Student: The target is the bacterial potassium transporter TrkA: MSHFAVIGLGSFGFHVATGLVKAGHQVVAIDLDEKKVEQIKDQVTQAVIYDAKEKANLPEIIGDEMDAVIVSLGKKIEESILITFYLKEMNIPRIIVKSINEVHGKLLSLIGASDIIYPEKSEAGRLVQKLTSRNLIEHIPLAEEHSIVQFEAPDSFIGKSLKELQLRNKHKVEVIAIKEVVTDKFYVVPEADFKIKPDSALILIGKDSDIAKLKFPKS

The starting design is a 91-residue minibinder: MSEKEKVRKELKEIADELKKIFKKAEDEGKIDLNKPKDGAFFLILLAELFFNYLEERGLIDKYFDEAVDVLKEEAKKFFEELEEERKKKKR

The two are predicted to dock like this:
């Protein structure tokens, strides 16, 4: 018999919480949404309406002898990161966190998450993305219509400065870094007079439609 | 305080927390911010946190340019500070 807390009672969190109780464990289920807490309260040891971003009462709610805490928040990545940090400060021995992608999962691991779980739906979405793109690492969605992409410098860019290219003014994309593949160098927020070399890849941020126009310009 | 000023303040606070996390991870030997992968990881994650903040508040279209400007300012400061620290250690 072990003691678990589940923060976030979406579909995944709800099933983890009820499944752990059915397996003979003690479970505290935590969500900000009163309706979700009401739905689960008779199926777990304790159900609490609480905003886990509020650090002050979190130790009292979770308690001292927790074997693991599961963080299962939806799209609120910032909150998942903050809550994981709080749980690490509380010396929780095992912190299991749901993540939407590998980049977020790596950060959660650096903070101290013990295990990173990727929901089945997100895995299917990533498979489709891998099958239709060159490289998962080179295209990071930020929002529904905005992304970061790695863009290999075309021949027309070579020898020109960022100032001469005017990518923000002409193409509405922003260069946040340049990577030189052969030398393995990385230039964060390069100056406007930075000249593009043949082995350069530009790290761009912008709207998906604007980035697509840059990749596939009409002559 | 205007909405624009509140947004910039919140984004800067997010950046400050991320810098602390990454600096601690580097001090512990878990990452090396001189390596392209780890430097890119910081930039990508900072952007993801900024856009998550804006998306939850319906502010992406209004403050996209502002968020990118803050991203560039804070990232540049962070990497310049790290470079200066490394120069002092080589003395």
């Amino acid at each position: 018999m072990s003691h678990f807390a589940v923060i976030g009672l979406g579909s995944f969190g709800f099933h983890v919480a009820t499944g752990l109780v059915k397996a003979g464990h003690q479970v505290v289920a935590i969500d900000l949404d009163e309706k979700k807490v009401e739905q689960i309260k008779d199926q777990v040891t304790q159900a609490v309406i609480y905003d886990a971003k509020e650090k002050a009462n979190l130790p009292e709610i979770i308690g001292d002898e927790m074997d693991a805490v599961i963080v299962s928040l939806g799209k609120k990545i910032e909150e998942s990161i903050l809550i994981t940090f709080y749980l690490k400060e509380m010396n929780i021995p095992r912190i299991i966190v749901k993540s939407i992608n590998e980049v977020h999962g790596k950060l959660l691991s650096l903070i101290g998450a013990s295990d990173i779980i990727y929901p089945e739906k997100s895995e299917a979405g990533r498979l489709v993305q891998k099958l239709t793109s060159r490289n998962l690492i080179e295209h990071i969605p930020l929002a529904e219509e905005h992304s970061i992409v790695q863009f290999e410098a075309p021949d027309s860019f070579i020898g020109k400065s960022l100032k001469e290219l005017q990518l923000r003014n002409k193409h509405k994309v922003e260069v946040i870094a340049i990577k030189e593949v052969v030398t393995d160098k990385f230039y964060v927020v390069p100056e406007a007079d930075f000249k593009i070399k043949p082995d350069s890849a530009l790290i761009l941020i912008g709207k998906d439609s604007d980035i697509a126009k840059l990749k596939f310009p009409k002559s | 305080m205007s909405e624009k000023e509140k947004v910039r303040k919140e984004l800067k606070e997010i950046a400050d927390e991320l810098k602390k996390i990454f600096k601690k991870a580097e001090d512990e030997g878990k990452i090396d911010l001189n390596k392209p992968k780890d430097g890119a990881f910081f930039l990508i994650l900072l952007a993801e946190l900024f856009f998550n903040y804006l998306e939850e508040r319906g502010l992406i279209d209004k403050y996209f340019d502002e968020a990118v400007d803050v991203l560039k300012e804070e990232a540049k400061k962070f990497f310049e500070e790290l470079e200066e620290e490394r120069k002092k250690k080589k003395r």

How does it sit?

Tutor: Helix 1 rests on the target's L107 and I111. Helix 2 runs through the middle of the site, touching target V103, I140, L142 and F186. Helix 3 covers target I176 and I205 and forms salt bridges nearby. All structures and outcomes here are computed predictions, untested by experiment.

Student: How would A25L/F41L/F64Y in the binder change the interaction?

Tutor: It likely wouldn't, by prediction, so the start remains the incumbent, our best design so far. L25 reaches target I111, but L41 gives up target K106 and L110, and Y64 loses target I205 and G206. Gains and losses may cancel.

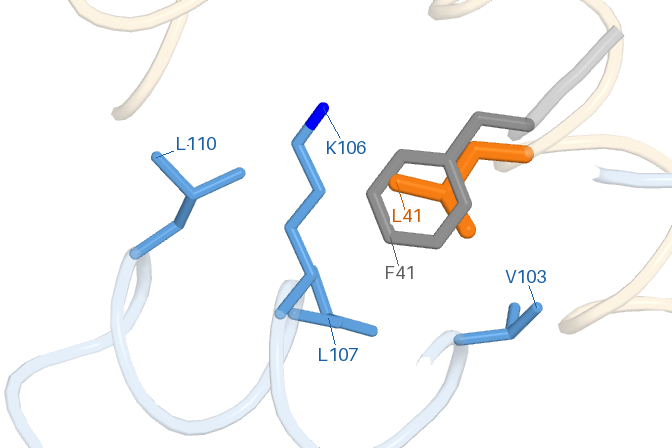
F41L beside target V103, K106, L107 and L110, with the old side chain gray, the new one orange and target residues blue. Here and below, any dashes link polar atoms that lie close in one sampled model; the description keeps to bonds found in a majority of the models.

Student: If you tried E48R/F79A, what would you anticipate?

Tutor: Essentially no predicted change. R48 trades a hydrogen bond with target H104 for one with the backbone of target P141, and A79 leaves target V188. Neither original contact seems indispensable.

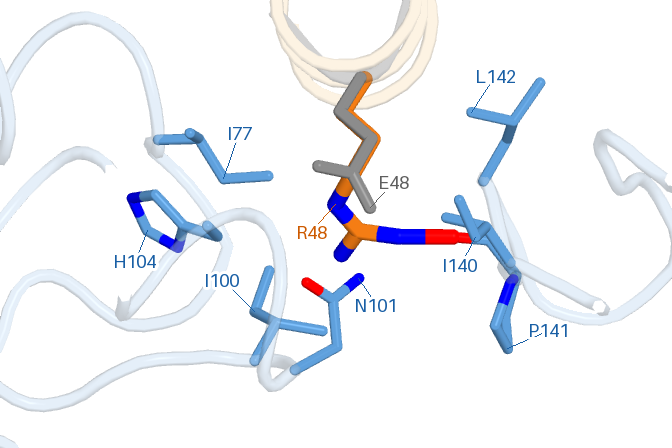
E48R near target H104, I140, P141 and L142.

Student: Say we engineered in F41L/E48M/L49M. Gain, loss, or no real change?

Tutor: No real change in modelled binding. L41 keeps target K106 and L107, M48 lies against target I77 and L142 without the old hydrogen bond, and M49 loses leucine's contact with target E78 and I81. Nothing carries forward.

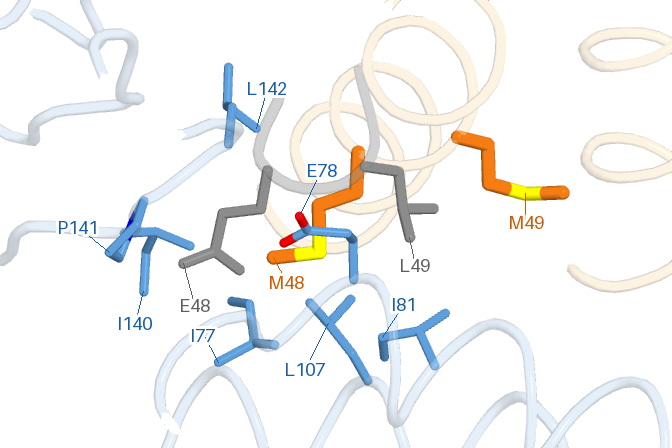
E48M/L49M near target I77, E78, I81 and L142.

Student: What would A25L/G39A/V68I do to the interaction?

Tutor: It is predicted to strengthen it, making a new incumbent. L25 and A39 settle onto target L110 and F186 respectively, which their smaller predecessors only grazed. I68 keeps valine's partners, target E174 and I205. Fuller hydrophobic packing plausibly helps, though no substitution can take sole credit.

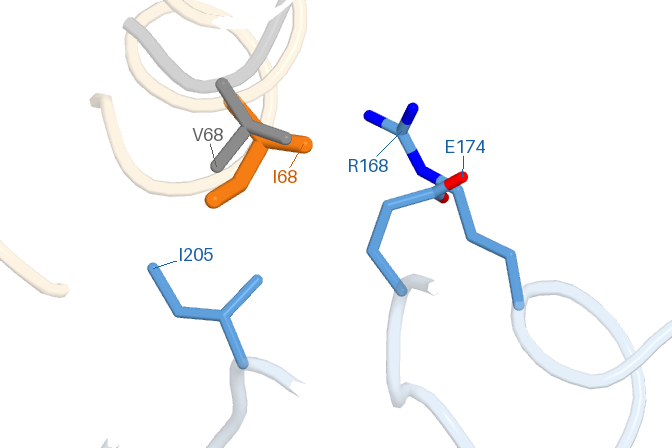
V68I beside target R168, E174 and I205.

Student: What would you expect from L45V/I60V?

Tutor: A predicted decline. The shorter V45 holds target L107 but no longer reaches target V103. V60 adds target A143 to its contact with H146, apparently without compensating.

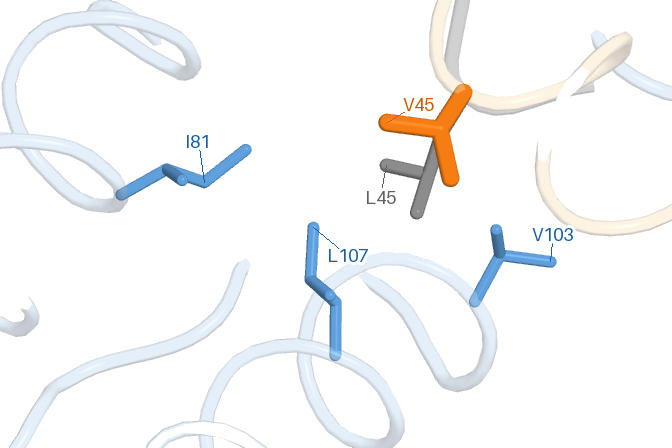
L45V near target I81, V103 and L107.

Student: Suppose we built in K24V/F64Y/D69E. Gain, loss, or neither?

Tutor: A computed loss. V24 gives up lysine's packing against target F85 and its salt bridge to target E89. Y64 exchanges target G206 for I205, and E69 loses aspartate's bridge to target R168. This trial cannot separate their effects.

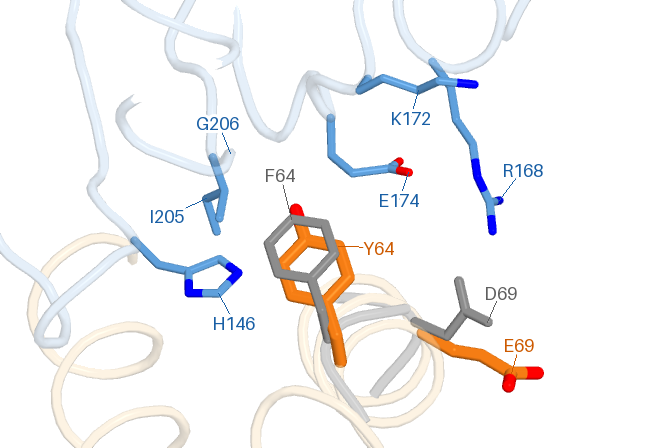
F64Y/D69E near target H146, R168, I205 and G206.

Student: How would K20A/L25K/N52L affect binding?

Tutor: Little change is predicted, so the incumbent stays. Position 20 has no lasting target contact either way. K25 still lies against target L110, probably through its long carbon chain, and hydrogen-bonds to that backbone. L52 keeps target I77 but cannot make asparagine's hydrogen bond to the backbone of target K75.

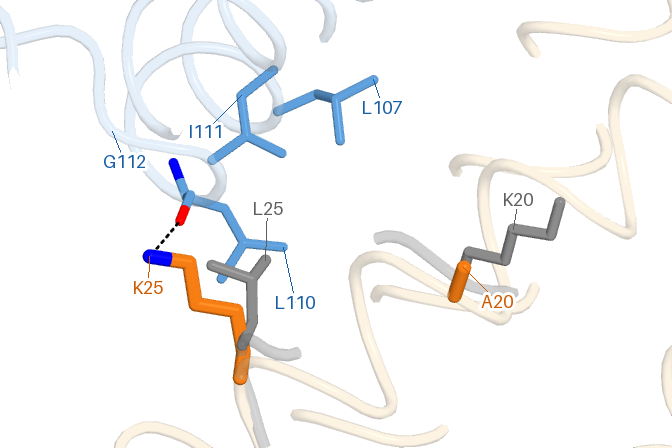
K20A/L25K with target L107, L110 and I111.

Student: If you tried N34E/L45V, what outcome would you anticipate?

Tutor: A decline in predicted binding. Position 34 stays off the target, while V45 again loses target V103. That makes the shortened leucine the likelier cause.

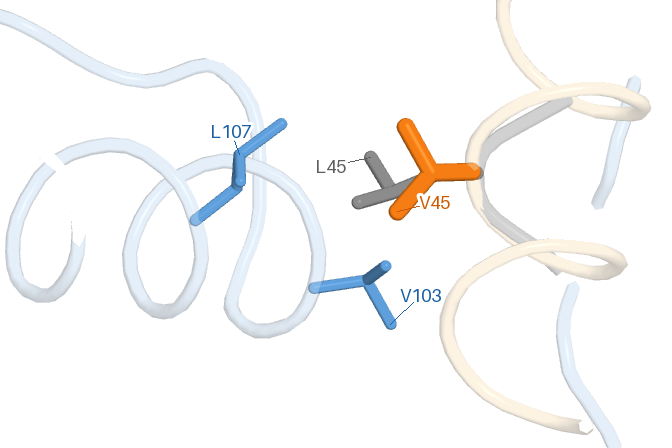
L45V beside target V103 and L107.

Student: Say we introduced K24V/A40S/I60V. Which way does binding go?

Tutor: Toward a modelled loss. V24 touches target F85 this time, but cannot form the salt bridge to target E89. S40 keeps alanine's contact with target F186, and V60 again adds target A143. The missing charge is a plausible culprit.

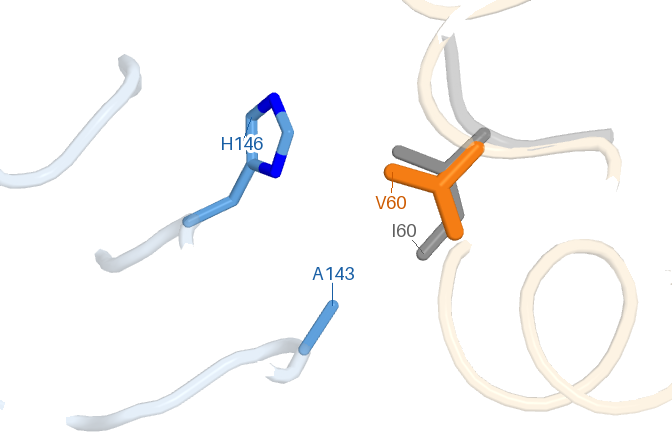
I60V beside target A143 and H146.

Student: How would K24V/K37E/L45A change the interaction?

Tutor: It is expected to weaken it. The bridge to target E89 goes again, and A45 only brushes target V103, leaving L107 behind. Position 37 has no regular partner before or after, so suspicion falls on positions 24 and 45.

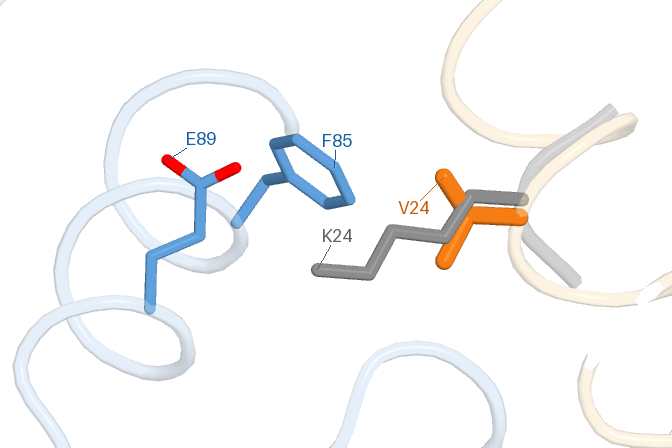
K24V beside target F85 and E89.

Student: What would you anticipate from L25I/A40Y/K72A?

Tutor: A large predicted decline. I25 keeps target L110. The bulky Y40 reaches target I137, A177 and I203, but binder A39 and L43 come off target F186, as though the ring wedges them away. A72 also loses lysine's salt bridge to target E174. New contacts can come at the expense of existing ones.

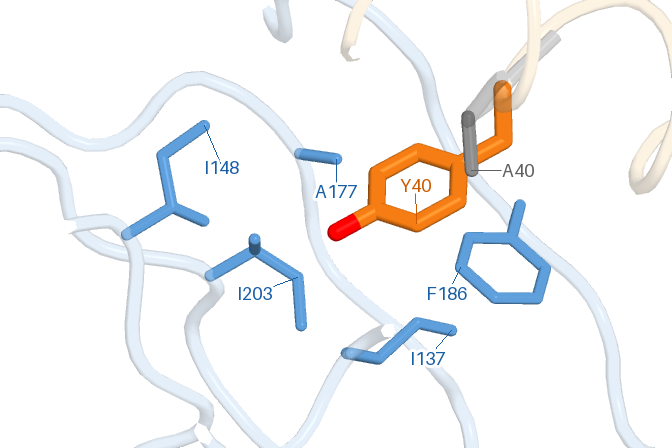
A40Y among target I137, A177, F186 and I203.

Student: Say we engineered in F41L/E48M. Gain, loss, or no real change?

Tutor: A predicted gain, and both join the incumbent. L41 retains only target K106 from phenylalanine's broad patch. M48 touches target V103 and L142, as the glutamate did in the previous incumbent, so an uncharged chain may better suit that greasy spot. The earlier neutral trial with this pair also had L49M and a different background, and either could explain the difference.

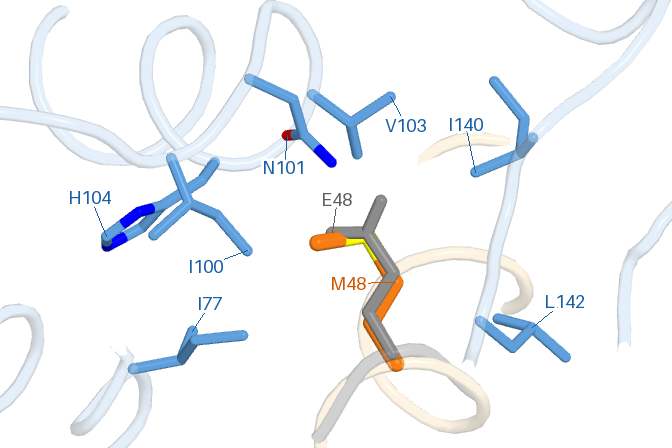
E48M among target V103, H104, I140 and L142.

Student: How would I44F/N52Y alter things?

Tutor: Modelled binding stays about level, and neither is kept. F44 trades target V103 for I203 within the same hydrophobic patch. Y52 rests on target K75 and K76, giving up target I77 and the backbone hydrogen bond.

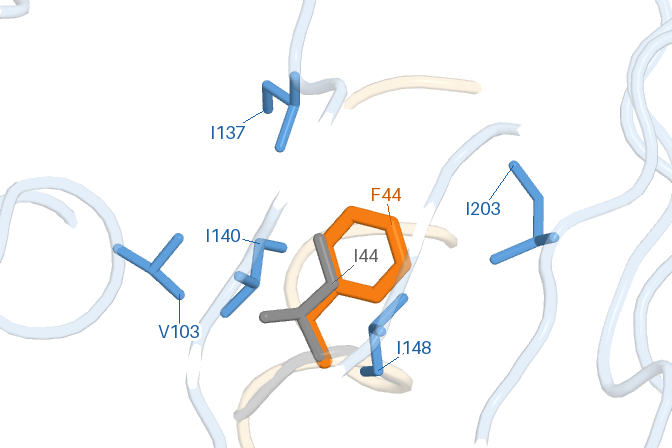
I44F among target V103, I137, I140, I148 and I203.

Student: If you tried I44A/M48A/D69N, what would you expect?

Tutor: A computed decline. The alanines scarcely reach the surface around target V103, I140, L142 and I148 that the larger side chains covered, probably leaving a gap. N69 also drops the salt bridge to target R168.

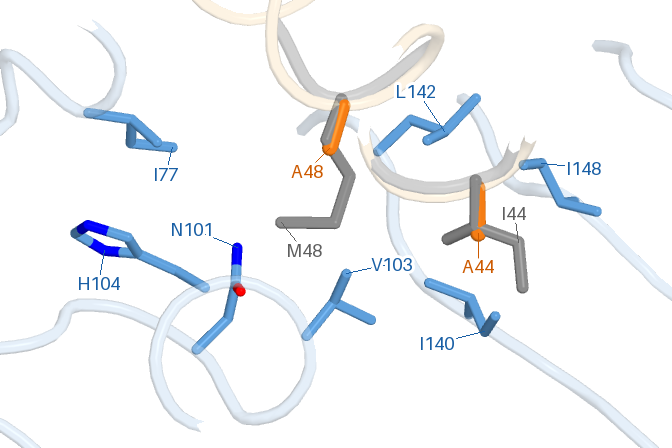
I44A/M48A near target V103, I140, L142 and I148.

Student: Suppose we made A40Y/L41S/E56R. Gain, loss, or neither?

Tutor: A predicted loss. Y40 gains a hydrogen bond to target E138 and R56 a salt bridge to target E79, but S41 leaves target K106. Binder L43, I44 and M48 also lose target I176, I137 and V103 respectively. The polar gains seem not to repay the disturbed packing.

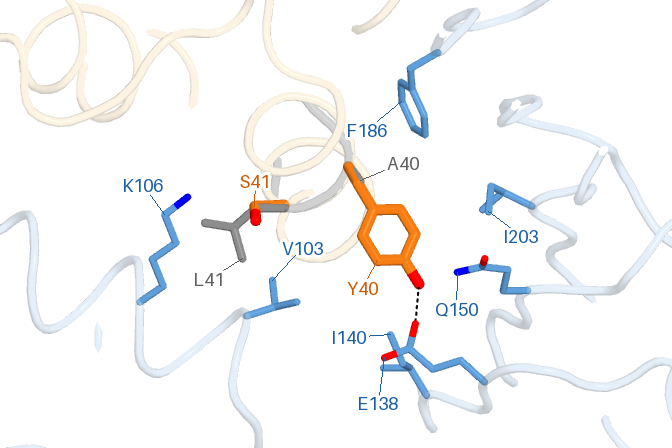
A40Y/L41S near target K106, E138, I140 and F186.

Student: How would A40S/F64Y/D69E change the interaction?

Tutor: It is predicted to strengthen it, and all three are kept. S40 only skims target F186, where alanine packed against target I137 and F186. Y64 exchanges target G206 for I205, and E69 loses the bridge to target R168. Binder P36 and K72 gain target K179 and I176 respectively, but the contacts don't clearly explain the improvement. Each substitution appeared earlier in a losing trial alongside K24V, which adds to the suspicion of that valine, although the background differs too.

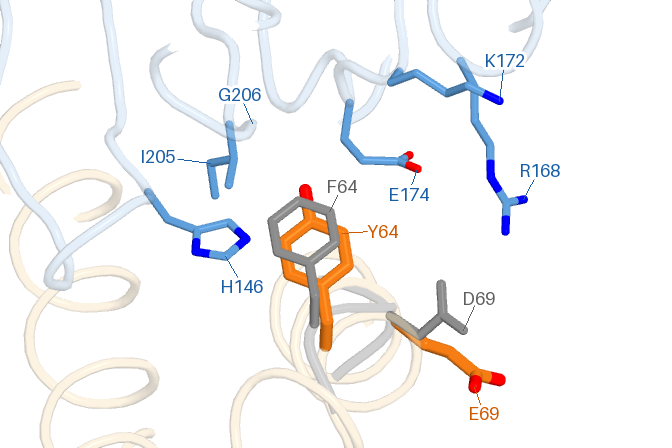
F64Y/D69E beside target H146, R168, E174 and I205.

Student: Which design is best overall?

Tutor: That one, with predicted binding far better than the start's. It carries A25L/G39A/A40S/F41L/E48M/F64Y/V68I/D69E: MSEKEKVRKELKEIADELKKIFKKLEDEGKIDLNKPKDASLFLILLAMLFFNYLEERGLIDKYYDEAIEVLKEEAKKFFEELEEERKKKKR

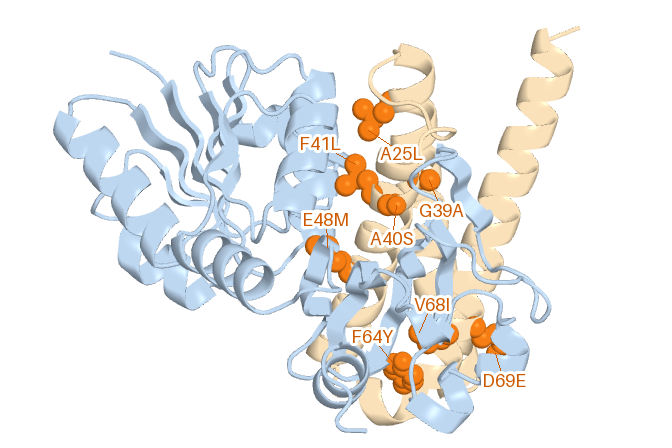
The final complex, with the target pale blue, the binder pale orange and side chains that differ from the start as orange spheres.

Student: So what does this target want from a binder?

Tutor: The predictions favor a hydrophobic middle on helix 2, with substantial side chains at 44, 45 and 48 covering target V103, L107, I140, L142 and I148. Leucine suits 45, isoleucine or phenylalanine seems acceptable at 44, and methionine at 48 does well paired with leucine at 41. Near target F186, they favor small residues, alanine at 39 and serine or alanine at 40.

On the flanks, the favored design puts K24 against target F85, L25 on target L110, Y64 and I68 on target I205, and K72 opposite the negative target E174. A salt bridge to target R168 appears optional.

The predictions argue against shortening 45, cutting both 44 and 48 to alanine, or placing tyrosine at 40 or valine at 24. Because substitutions always came in groups, each of these preferences remains an inference.